# Minibinder substitutions against a peptidoglycan endopeptidase

The target was a peptidoglycan endopeptidase from Pseudomonadota.

Target sequence: MIKKLLPFCLLISVFNTYAECNYQASVTSDFAWRDSLSEYKSPNYRDSWGPKPASYPAPQIPADCDPVKWQQQRIVAVAEKYIGLPYKHHHIPEFDNGSGAGLDCSNFTSWVYNYGLGIKINSDISKQADTAGRILSPNEPLQPGDLLFIRTIDDSRISHVVIYIDPNHIIDDHGSGVKIREFKGWYKNHFAYARRIIN

Starting binder sequence: MTSDELEAALERFLRELEDEDKDLFELASGFETYILDANEDDDNDDADNAAYDIFWFYDHYARNVDDPREDLIRFARSLLDRVRASR

Modelled complex:
């Protein structure tokens, strides 16, 4: 009787007491290395195209971290890396006087998932809204990294996408550039459905 | 940002739209930036909604039509009229 209780109590203590995962530090630890990869152009370079490379390599998730939570925080951290990036429709500088920094709404989300997790999603807003990850049911709780699709007032079509952070915050690329915004008002009123990539 | 300040910002935006030398993207982007900065510490949802509506209308409708400046003026005027009516 006593021997069976001792091993079970010890396993519970070891399992619950000393998690060493530093999510905040580990989710950004490889950014300098990813930025150095010459075949992966940054949206900040003058001649850059949005998510143009086939795919970044998947990151190494620390063994001490919960992989779902780590990926969620990783996506948010990658999105935050680009705060201040201007909005640029299509990010195809073919018809610009020169290349400039920037991404549009669905190019931004596509870039974040490619850079962050090595997951390629379609950068076209209509295709991303139809195909990225799995669609959530209307009652399914949102989680960090979910893509929230926005419907136009005068049109039934999806015209915008944002990344969910928490119940009060989103991050997207809109007219004022990449910013963390409150999930209320315009965004809540026009929210149509969400898609989840992180499993 | 107060409703009076939002009304004044929309009036300025409409005046800027009359200058054919000014780029419509820069005007719409600049309007959004201005409103969000001025409303950062406030809770005026009408101001934020106007900011997002203006840029969204430009990016998804106005720039794809024969007279994008005229359409954007008409849309901005409709927002201003709603702000005035809600006072």
């Amino acid at each position: 009787m006593i021997k069976k209780l001792l091993p079970f109590c010890l396993l519970i203590s070891v399992f619950n007491t000393y998690a060493e995962c530093n999510y905040q530090a580990s989710v950004t630890s490889d950014f300098a290395w990813r930025d150095s990869l010459s075949e992966y152009k940054s949206p900040n370079y003058r001649d850059s195209w949005g998510p143009k490379p086939a795919s970044y390599p998947a990151p190494q998730i620390p063994a001490d971290c919960d992989p779902v939570k780590w990926q969620q925080q990783r996506i948010v951290a990658v999105a935050e890396k680009y705060i201040g990036l201007p909005y640029k429709h299509h990010h195809i500088p073919e018809f610009d006087n020169g290349s400039g920094a920037g991404l549009d709404c669905s190019n931004f989300t596509s870039w974040v998932y490619n850079y962050g997790l090595g997951i390629k999603i379609n950068s076209d807003i209509s295709k991303q809204a139809d195909t990225a990850g799995r669609i959530l049911s209307p009652n399914e709780p949102l989680q960090p990294g979910d893509l929230l699709f926005i419907r136009t007032i005068d049109d039934s079509r999806i015209s915008h996408v944002v990344i969910y952070i928490d119940p009060n915050h989103i991050i997207d690329d809109h007219g004022s550039g990449v910013k963390i915004r409150e999930f209320k008002g315009w965004y809540k009123n026009h929210f149509a459905y969400a898609r989840r990539i992180i499993n | 940002m107060t409703s009076d300040e939002l009304e004044a910002a929309l009036e300025r935006f409409l005046r800027e739209l009359e200058d054919e030398d000014k780029d419509l993207f820069e005007l719409a982007s600049g309007f959004e930036t201005y409103i969000l900065d001025a409303n950062e510490d406030d809770d005026n949802d009408d101001a934020d909604n106007a900011a997002y509506d203006i840029f969204w209308f430009y990016d998804h409708y106005a720039r794809n039509v024969d007279d994008p400046r005229e359409d954007l003026i008409r849309f901005a005027r409709s927002l201003l009229d709603r702000v005035r009516a809600s006072r």

All structures and binding effects here were computed, not measured, and may be mistaken.

## Helices 2 and 3 around target His174 and Arg181

Round 1 made E32K and L36F in helix 2 of the starting design, the first reference. Binder Glu32 had hydrogen-bonded to the target's His174–Ser176 loop and formed a salt bridge with its Arg181, while binder Leu36 only grazed target Ser176, Lys179 and Arg181. Predicted binding was greatly reduced, and the variant could not be placed reliably. A lysine may have been repelled by this basic patch, although the bulkier phenylalanine could also have contributed.

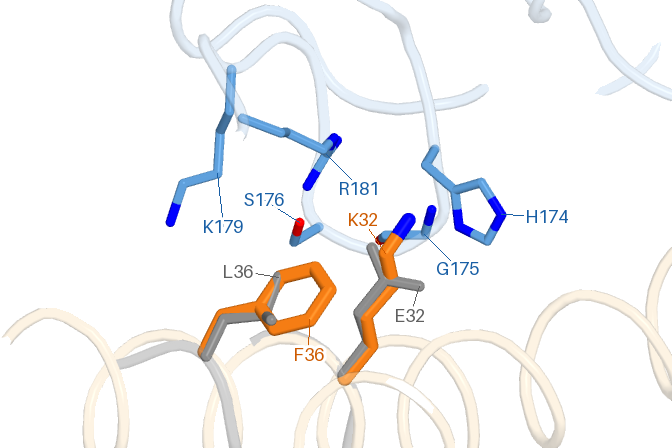
E32K and L36F overlaid on the reference pose near target His174, Ser176, Lys179 and Arg181, with old side chains gray, new ones orange and target residues blue. These views use one predicted model apiece and draw its polar contacts as dashes; the discussion ignores those that don't recur across predictions.

Round 2 combined Y52P with R74E. Binder Tyr52, in helix 3, had rested against target His174, Arg181, Trp186 and Tyr187, whereas Arg74, in helix 4, had no lasting contact. The calculation strongly disfavored the pair and gave no dependable complex. Proline lacks the backbone NH that a helix uses, so distortion of helix 3 was a plausible cause.

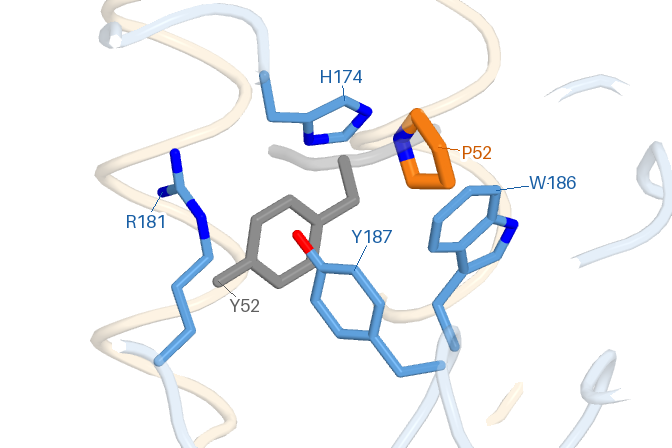
Y52P beside target His174, Arg181, Trp186 and Tyr187.

In round 3, Y52L replaced the same tyrosine, and R63K replaced an arginine that had lain against target His89 and hydrogen-bonded to it. Predicted affinity was much lower. With the binding mode uncertain, there were no new contacts to show which substitution was responsible.

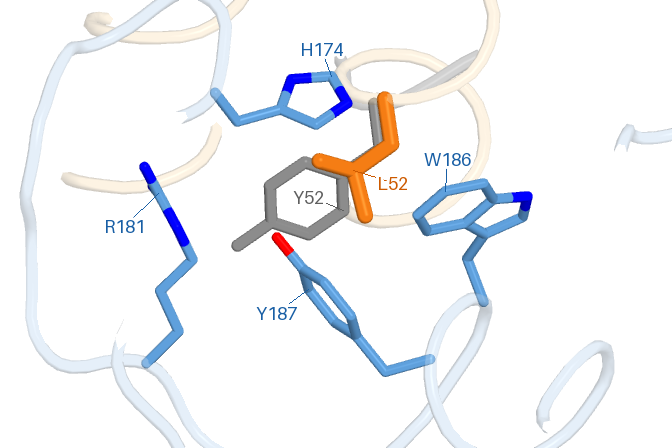
Y52L with target His174, Arg181, Trp186 and Tyr187.

## The aromatic center and its flanks

Round 4 exchanged neighboring rings in helix 3 through F55W and W56F. Binder Phe55 had touched target Tyr87, His174 and Gly175, and binder Trp56 had met target Thr152 and Trp186 while hydrogen-bonding to Ser159. Predicted binding was improved, and the variant became the reference.

Binder Trp55 kept the same partners. Phe56 gave up the hydrogen bond but added contacts with target His160 and His174, while binder Ser29 and Glu32 lost their hydrogen bonds to the backbone of target Gly175. The smaller ring at 56 may have settled better among the histidines, or the larger one at 55 may have covered more surface.

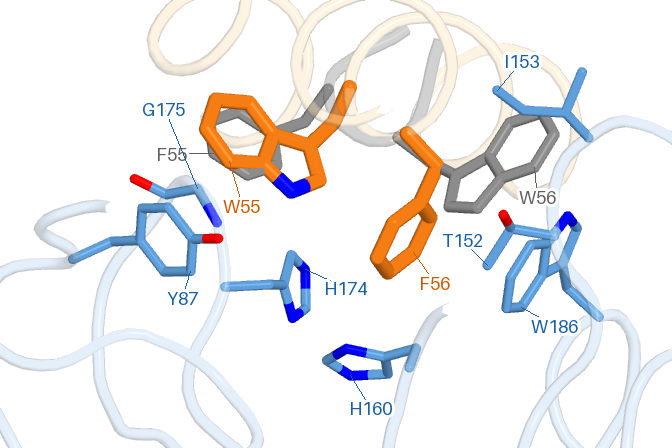
F55W and W56F among target Tyr87, Thr152, His160, His174, Gly175 and Trp186.

Round 5 introduced L36E and D59E. Binder Leu36 had only brushed target Arg181, and binder Asp59 had contacted target Tyr87 through packing and a hydrogen bond. The calculation favored this pair, and both substitutions were carried forward.

Binder Glu36 formed salt bridges with target Lys179 and Arg181 and a hydrogen bond with Ser176. Binder Glu59, one carbon longer than aspartate, touched and hydrogen-bonded to both Tyr87 and His89 of the target. Matching charge on one flank and longer reach on the other could each explain the gain.

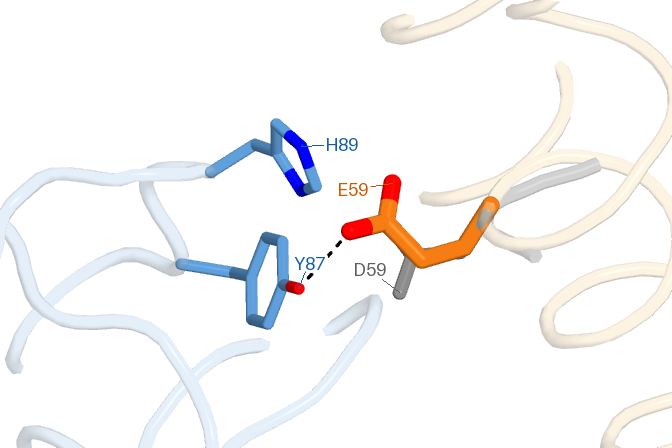
D59E next to target Tyr87 and His89.

Round 6 paired E32V with E70A. Binder Glu32 had hydrogen-bonded to target His174 and the backbone of Gly175 and Ser176, while Glu70, in helix 4, had no regular partner. Predicted affinity was higher, making this the new reference.

Binder Val32 simply leaned on target Gly175, but other contacts appeared: binder Thr33 met target Ser176, binder Glu36 hydrogen-bonded to target His174, and binder Phe57 reached target Ile153. With Glu36 already serving the basic patch, a second acid one turn away may have become redundant and costly to bury. A contribution from E70A could not be excluded.

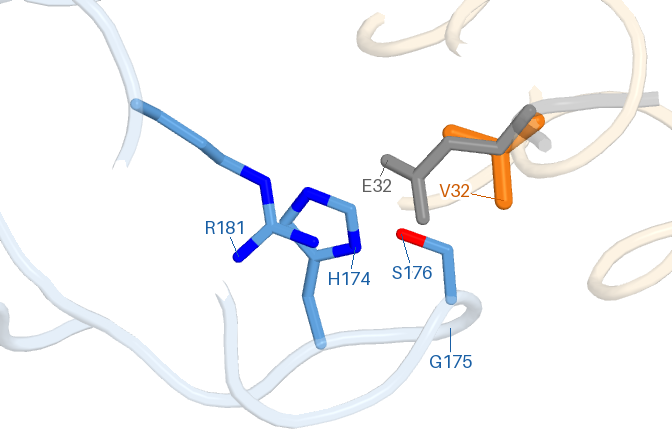
E32V beside target His174, Gly175, Ser176 and Arg181.

## The binder loop and the target's Lys184–Tyr187 stretch

Round 7 tested D43A and Y52S. Asp43, in a binder loop, had formed a salt bridge with target Lys184, and binder Tyr52 had covered target Trp186 and Tyr187. Predicted binding was sharply reduced. The salt bridge disappeared, Ser52 reached only Trp186, and helix 2 lost packing against target Gly175 and Ser176. Serine was probably too small and polar for this aromatic surface, though the missing charge pair may have added to the loss.

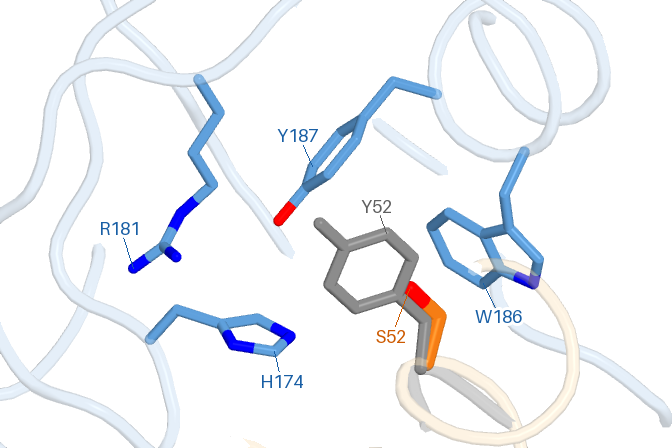
Y52S near target His174, Arg181, Trp186 and Tyr187.

Round 8 made D42S and N44Y at two binder loop positions that had no persistent contact with the target. Predicted binding was essentially unchanged, so the reference stayed. Ser42 just skimmed target Lys184 and Tyr44 found no stable partner, suggesting that these positions contributed little to the interface.

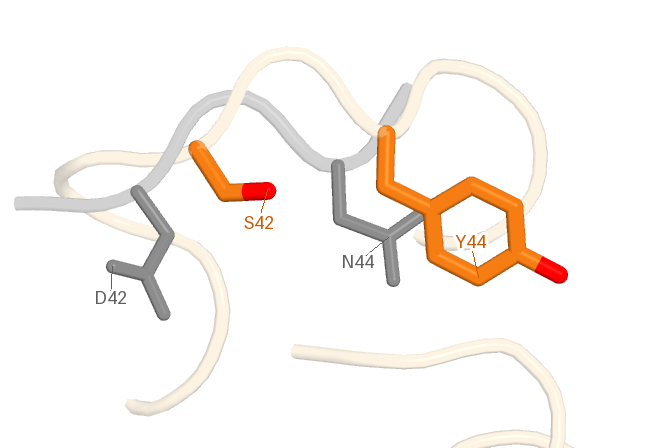
D42S and N44Y, with no target residue near enough to be drawn.

Round 9 returned to Y52L, this time with R63E. Binder Tyr52 had lain on target Trp186 and Tyr187, and binder Arg63 had hydrogen-bonded to target His89. The calculation had no clear preference, and the pair was not kept.

Leu52 retained both aromatic partners and added target His174, while Glu63 hardly reached His89. Leucine thus appeared able to supply the nonpolar packing here. The contrast with round 3 could reflect either the different residue at 63 or the support of the substitutions adopted since.

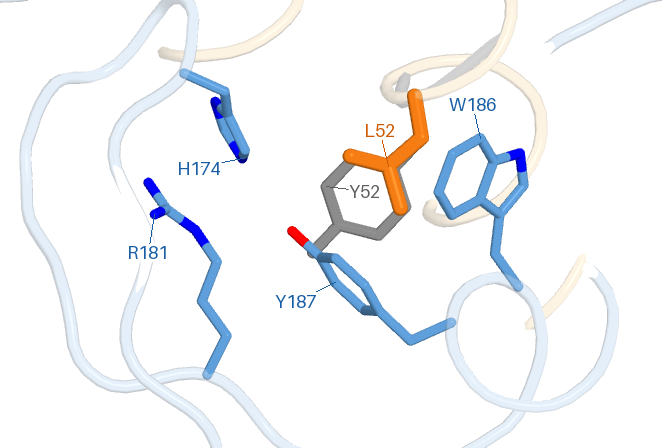
Y52L facing target His174, Arg181, Trp186 and Tyr187.

## Helix 2 beside target Tyr87 and Ser176

Round 10 brought F25E and T33S. Binder Phe25 had made only glancing contact with target Tyr87, and binder Thr33 had sat against target Ser176. Predicted affinity stayed about level, and the reference was retained. Glu25 lay at the fringe of target Tyr87 and His89, and Ser33 scarcely met Ser176. Neither the ring nor the threonine methyl group seemed essential.

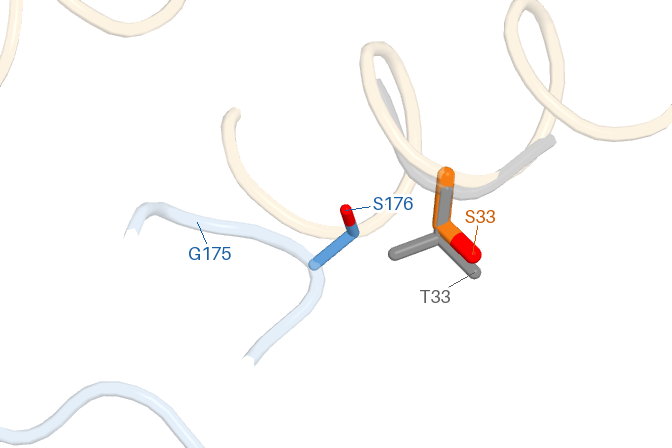
T33S alongside target Gly175 and Ser176.

## Helix 3 across target Trp186, His160 and His89

Round 11 combined D43A with F56Y. Binder Asp43 had paired with target Lys184, and binder Phe56 had nestled among target Thr152, His160, His174 and Trp186. Predicted binding was reduced.

Ala43 made no lasting contact. Tyr56 gained a hydrogen bond to His160 but lost His174, and binder Phe57 came away from target Ile153. The added hydroxyl may have shifted the ring, but the lost salt bridge offered another explanation.

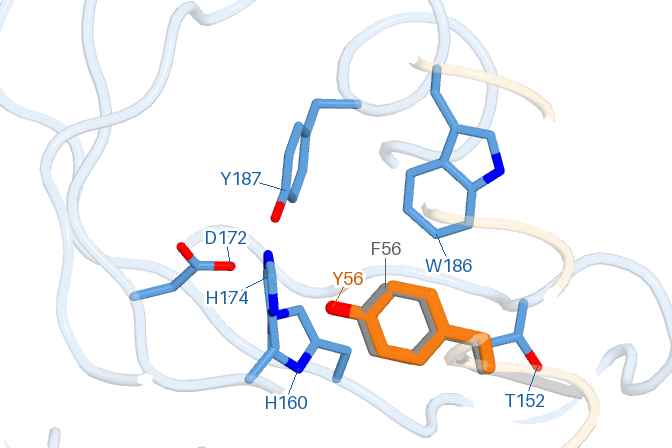
F56Y among target Thr152, His160, His174 and Trp186.

In round 12 the substitutions were F25Y and D53V. Binder Phe25 had been at the edge of target Tyr87, while binder Asp53 had touched target Ile153 and hydrogen-bonded to Trp186. The variant was heavily disfavored by the calculation, and no trustworthy arrangement emerged. Valine cannot accept a hydrogen bond from the indole NH and suits helices poorly. Since position 25 had tolerated glutamate, D53V seemed the likelier cause.

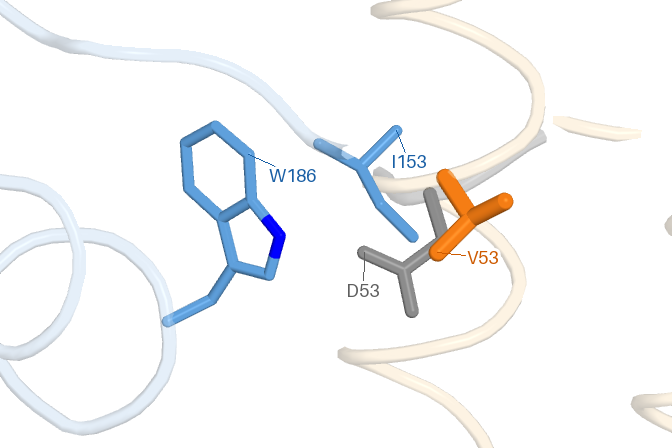
D53V superimposed on the reference pose, with target Ile153 and Trp186.

Round 13 made F56L and E59Q. Binder Phe56 had occupied the site between target His160, His174, Thr152 and Trp186, and binder Glu59 had hydrogen-bonded to target Tyr87 and His89. Predicted affinity was far lower.

Leu56 no longer reached His174, and Gln59 kept only packing against Tyr87. Binder Glu36 also lost its hydrogen bond to target His174. The neutral amide seemed a poor replacement for the carboxylate, while leucine may have left the central site underfilled.

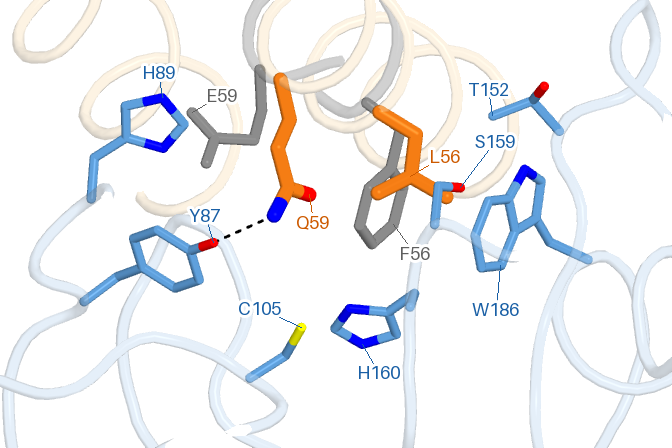
F56L and E59Q with target Tyr87, His89, Thr152, His160 and Trp186.

## Helix 2 at the target's Lys179 and Arg181 patch

Round 14 tried E36Y with E59T. Binder Glu36 had formed salt bridges to target Lys179 and Arg181 and hydrogen bonds to His174 and Ser176, while binder Glu59 had engaged target Tyr87 and His89. Predicted binding was severely reduced, leaving the binder's placement unresolved. Tyrosine carries no charge and threonine has little reach, so both flanks may have lost their anchors.

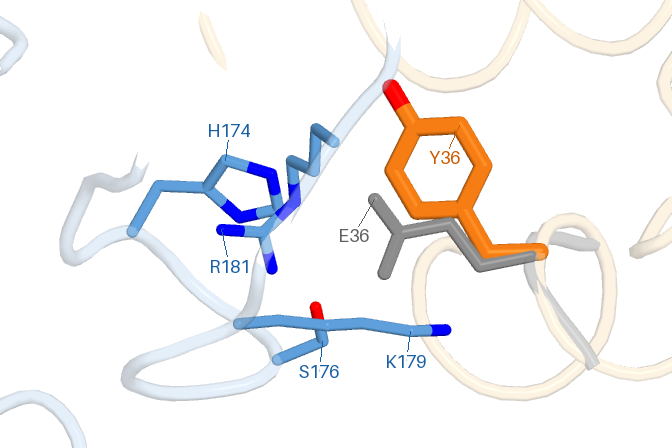
E36Y laid onto the reference pose near target His174, Ser176, Lys179 and Arg181.

Round 15 paired S29Y with E36Q. Binder Ser29 had sat against target Gly175, and binder Glu36 had bridged the two basic target residues. The calculation strongly disfavored the variant and did not settle on a reliable complex. Glutamine preserves glutamate's shape but cannot form salt bridges, and tyrosine may have been too large so close to the target backbone. Either could have accounted for the result.

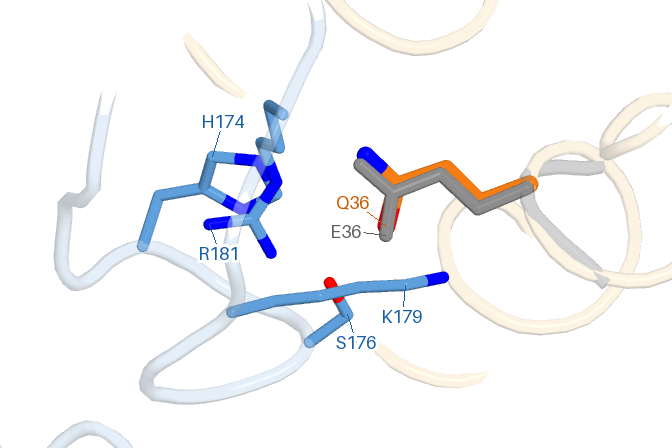
E36Q overlaid on the reference pose, with target His174, Ser176, Lys179 and Arg181.

## Helix 3 between the target's Ile153 and Gly175 loops

Round 16 introduced F56M and F57Y. Binder Phe56 had contacted target Thr152, His160, His174 and Trp186, and binder Phe57 had rested on target Ile153. Predicted binding was about unchanged, and neither substitution was adopted. Met56 touched target Ser159, His160 and Trp186, while Tyr57 stayed on Ile153. Long, flexible methionine may have adapted to the site well enough to replace a ring.

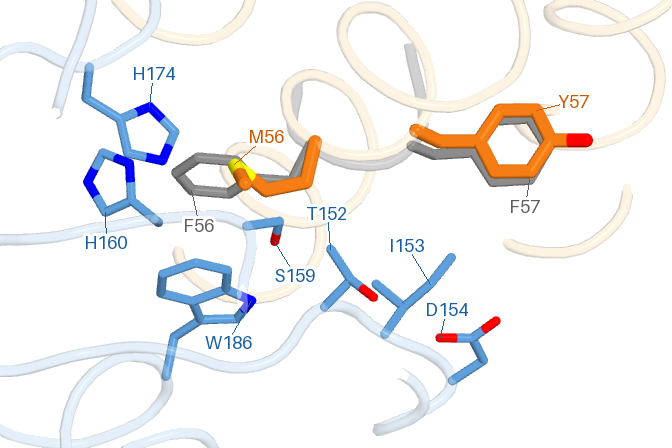
F56M and F57Y near target Thr152, Ile153, Ser159, His160, His174 and Trp186.

Round 17 tested D43Y and W55T. Binder Asp43 had made the salt bridge to target Lys184, and binder Trp55 had spanned target Tyr87, His174 and Gly175. Predicted affinity was much lower, with no credible bound structure. Threonine probably could not cover the surface under the indole, although removal of the loop's acid may also have mattered.

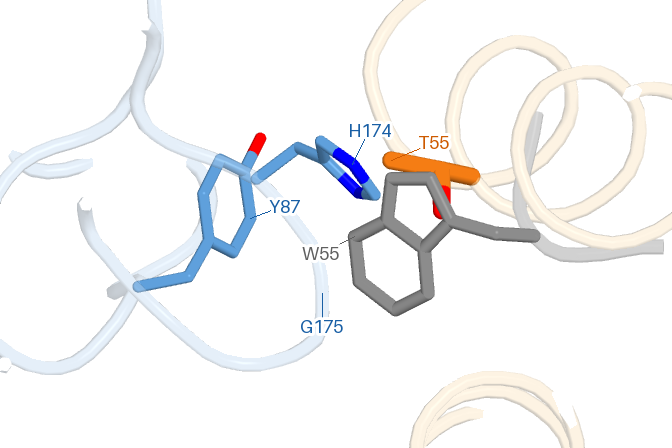
W55T beside target Tyr87, His174 and Gly175.

Round 18 combined E36F with H60Y. Binder Glu36 had held its polar network with target His174, Ser176, Lys179 and Arg181, and binder His60 had touched target Ser159. Predicted binding was greatly reduced. Phe36 kept only a packing contact with His174, while Tyr60 moved onto target Ile153, which binder Phe57 no longer reached. Loss of the charged network was a likely cause, possibly compounded by competition for Ile153.

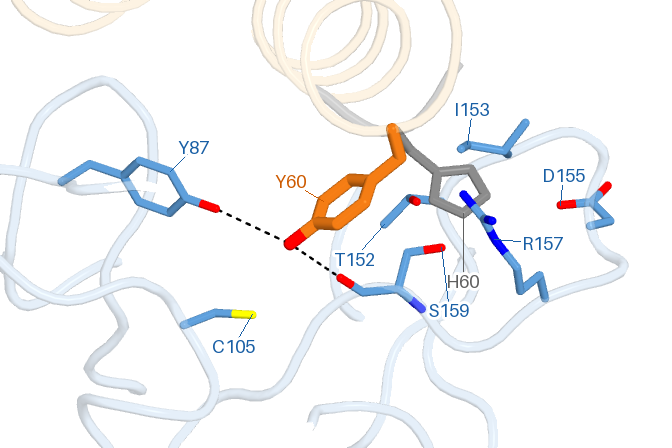
H60Y near target Tyr87, Thr152, Ile153, Arg157 and Ser159.

## The interface as a whole

The best design was the reference established in round 6, carrying E32V, L36E, F55W, W56F, D59E and E70A. Its predicted affinity was far higher than that of the starting design, and its interface was modelled with confidence.

Final binder sequence: MTSDELEAALERFLRELEDEDKDLFELASGFVTYIEDANEDDDNDDADNAAYDIWFFYEHYARNVDDPRADLIRFARSLLDRVRASR

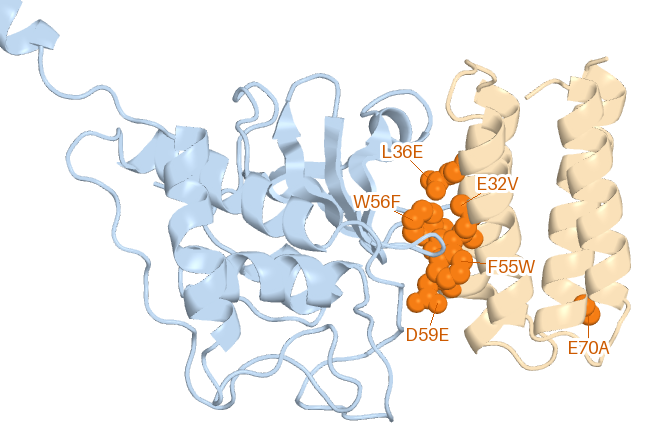
The whole final complex, with the target pale blue, the binder pale orange and side chains that differ from the start as orange spheres.

The predictions favored a nonpolar center flanked by acids, though substitutions always came in pairs and individual roles remain inferences. In the center, binder Trp55 covered target Tyr87, His174 and Gly175, while phenylalanine or methionine at 56 fitted beside target His160 and Trp186. Tyrosine at 52, or leucine in one setting, covered target Trp186 and Tyr187, and an aromatic ring at 57 met target Ile153.

On the flanks, the calculation favored glutamate at binder position 36, facing target Lys179 and Arg181, and at 59, facing target Tyr87 and His89. With Glu36 present, compact Val32 suited the surface at target Gly175. The favored designs also kept binder Asp53 for target Trp186 and binder Asp43 for target Lys184, whereas binder positions 25, 33, 42 and 44 allowed some variation.

The changes to avoid, going by the disfavored pairs, were removing the acids at binder positions 36, 43, 53 or 59, putting lysine at 32 or a bulky ring at 29 or 60, using tyrosine or leucine at 56, shrinking 52 or 55 to a small polar residue, and placing proline within helix 3.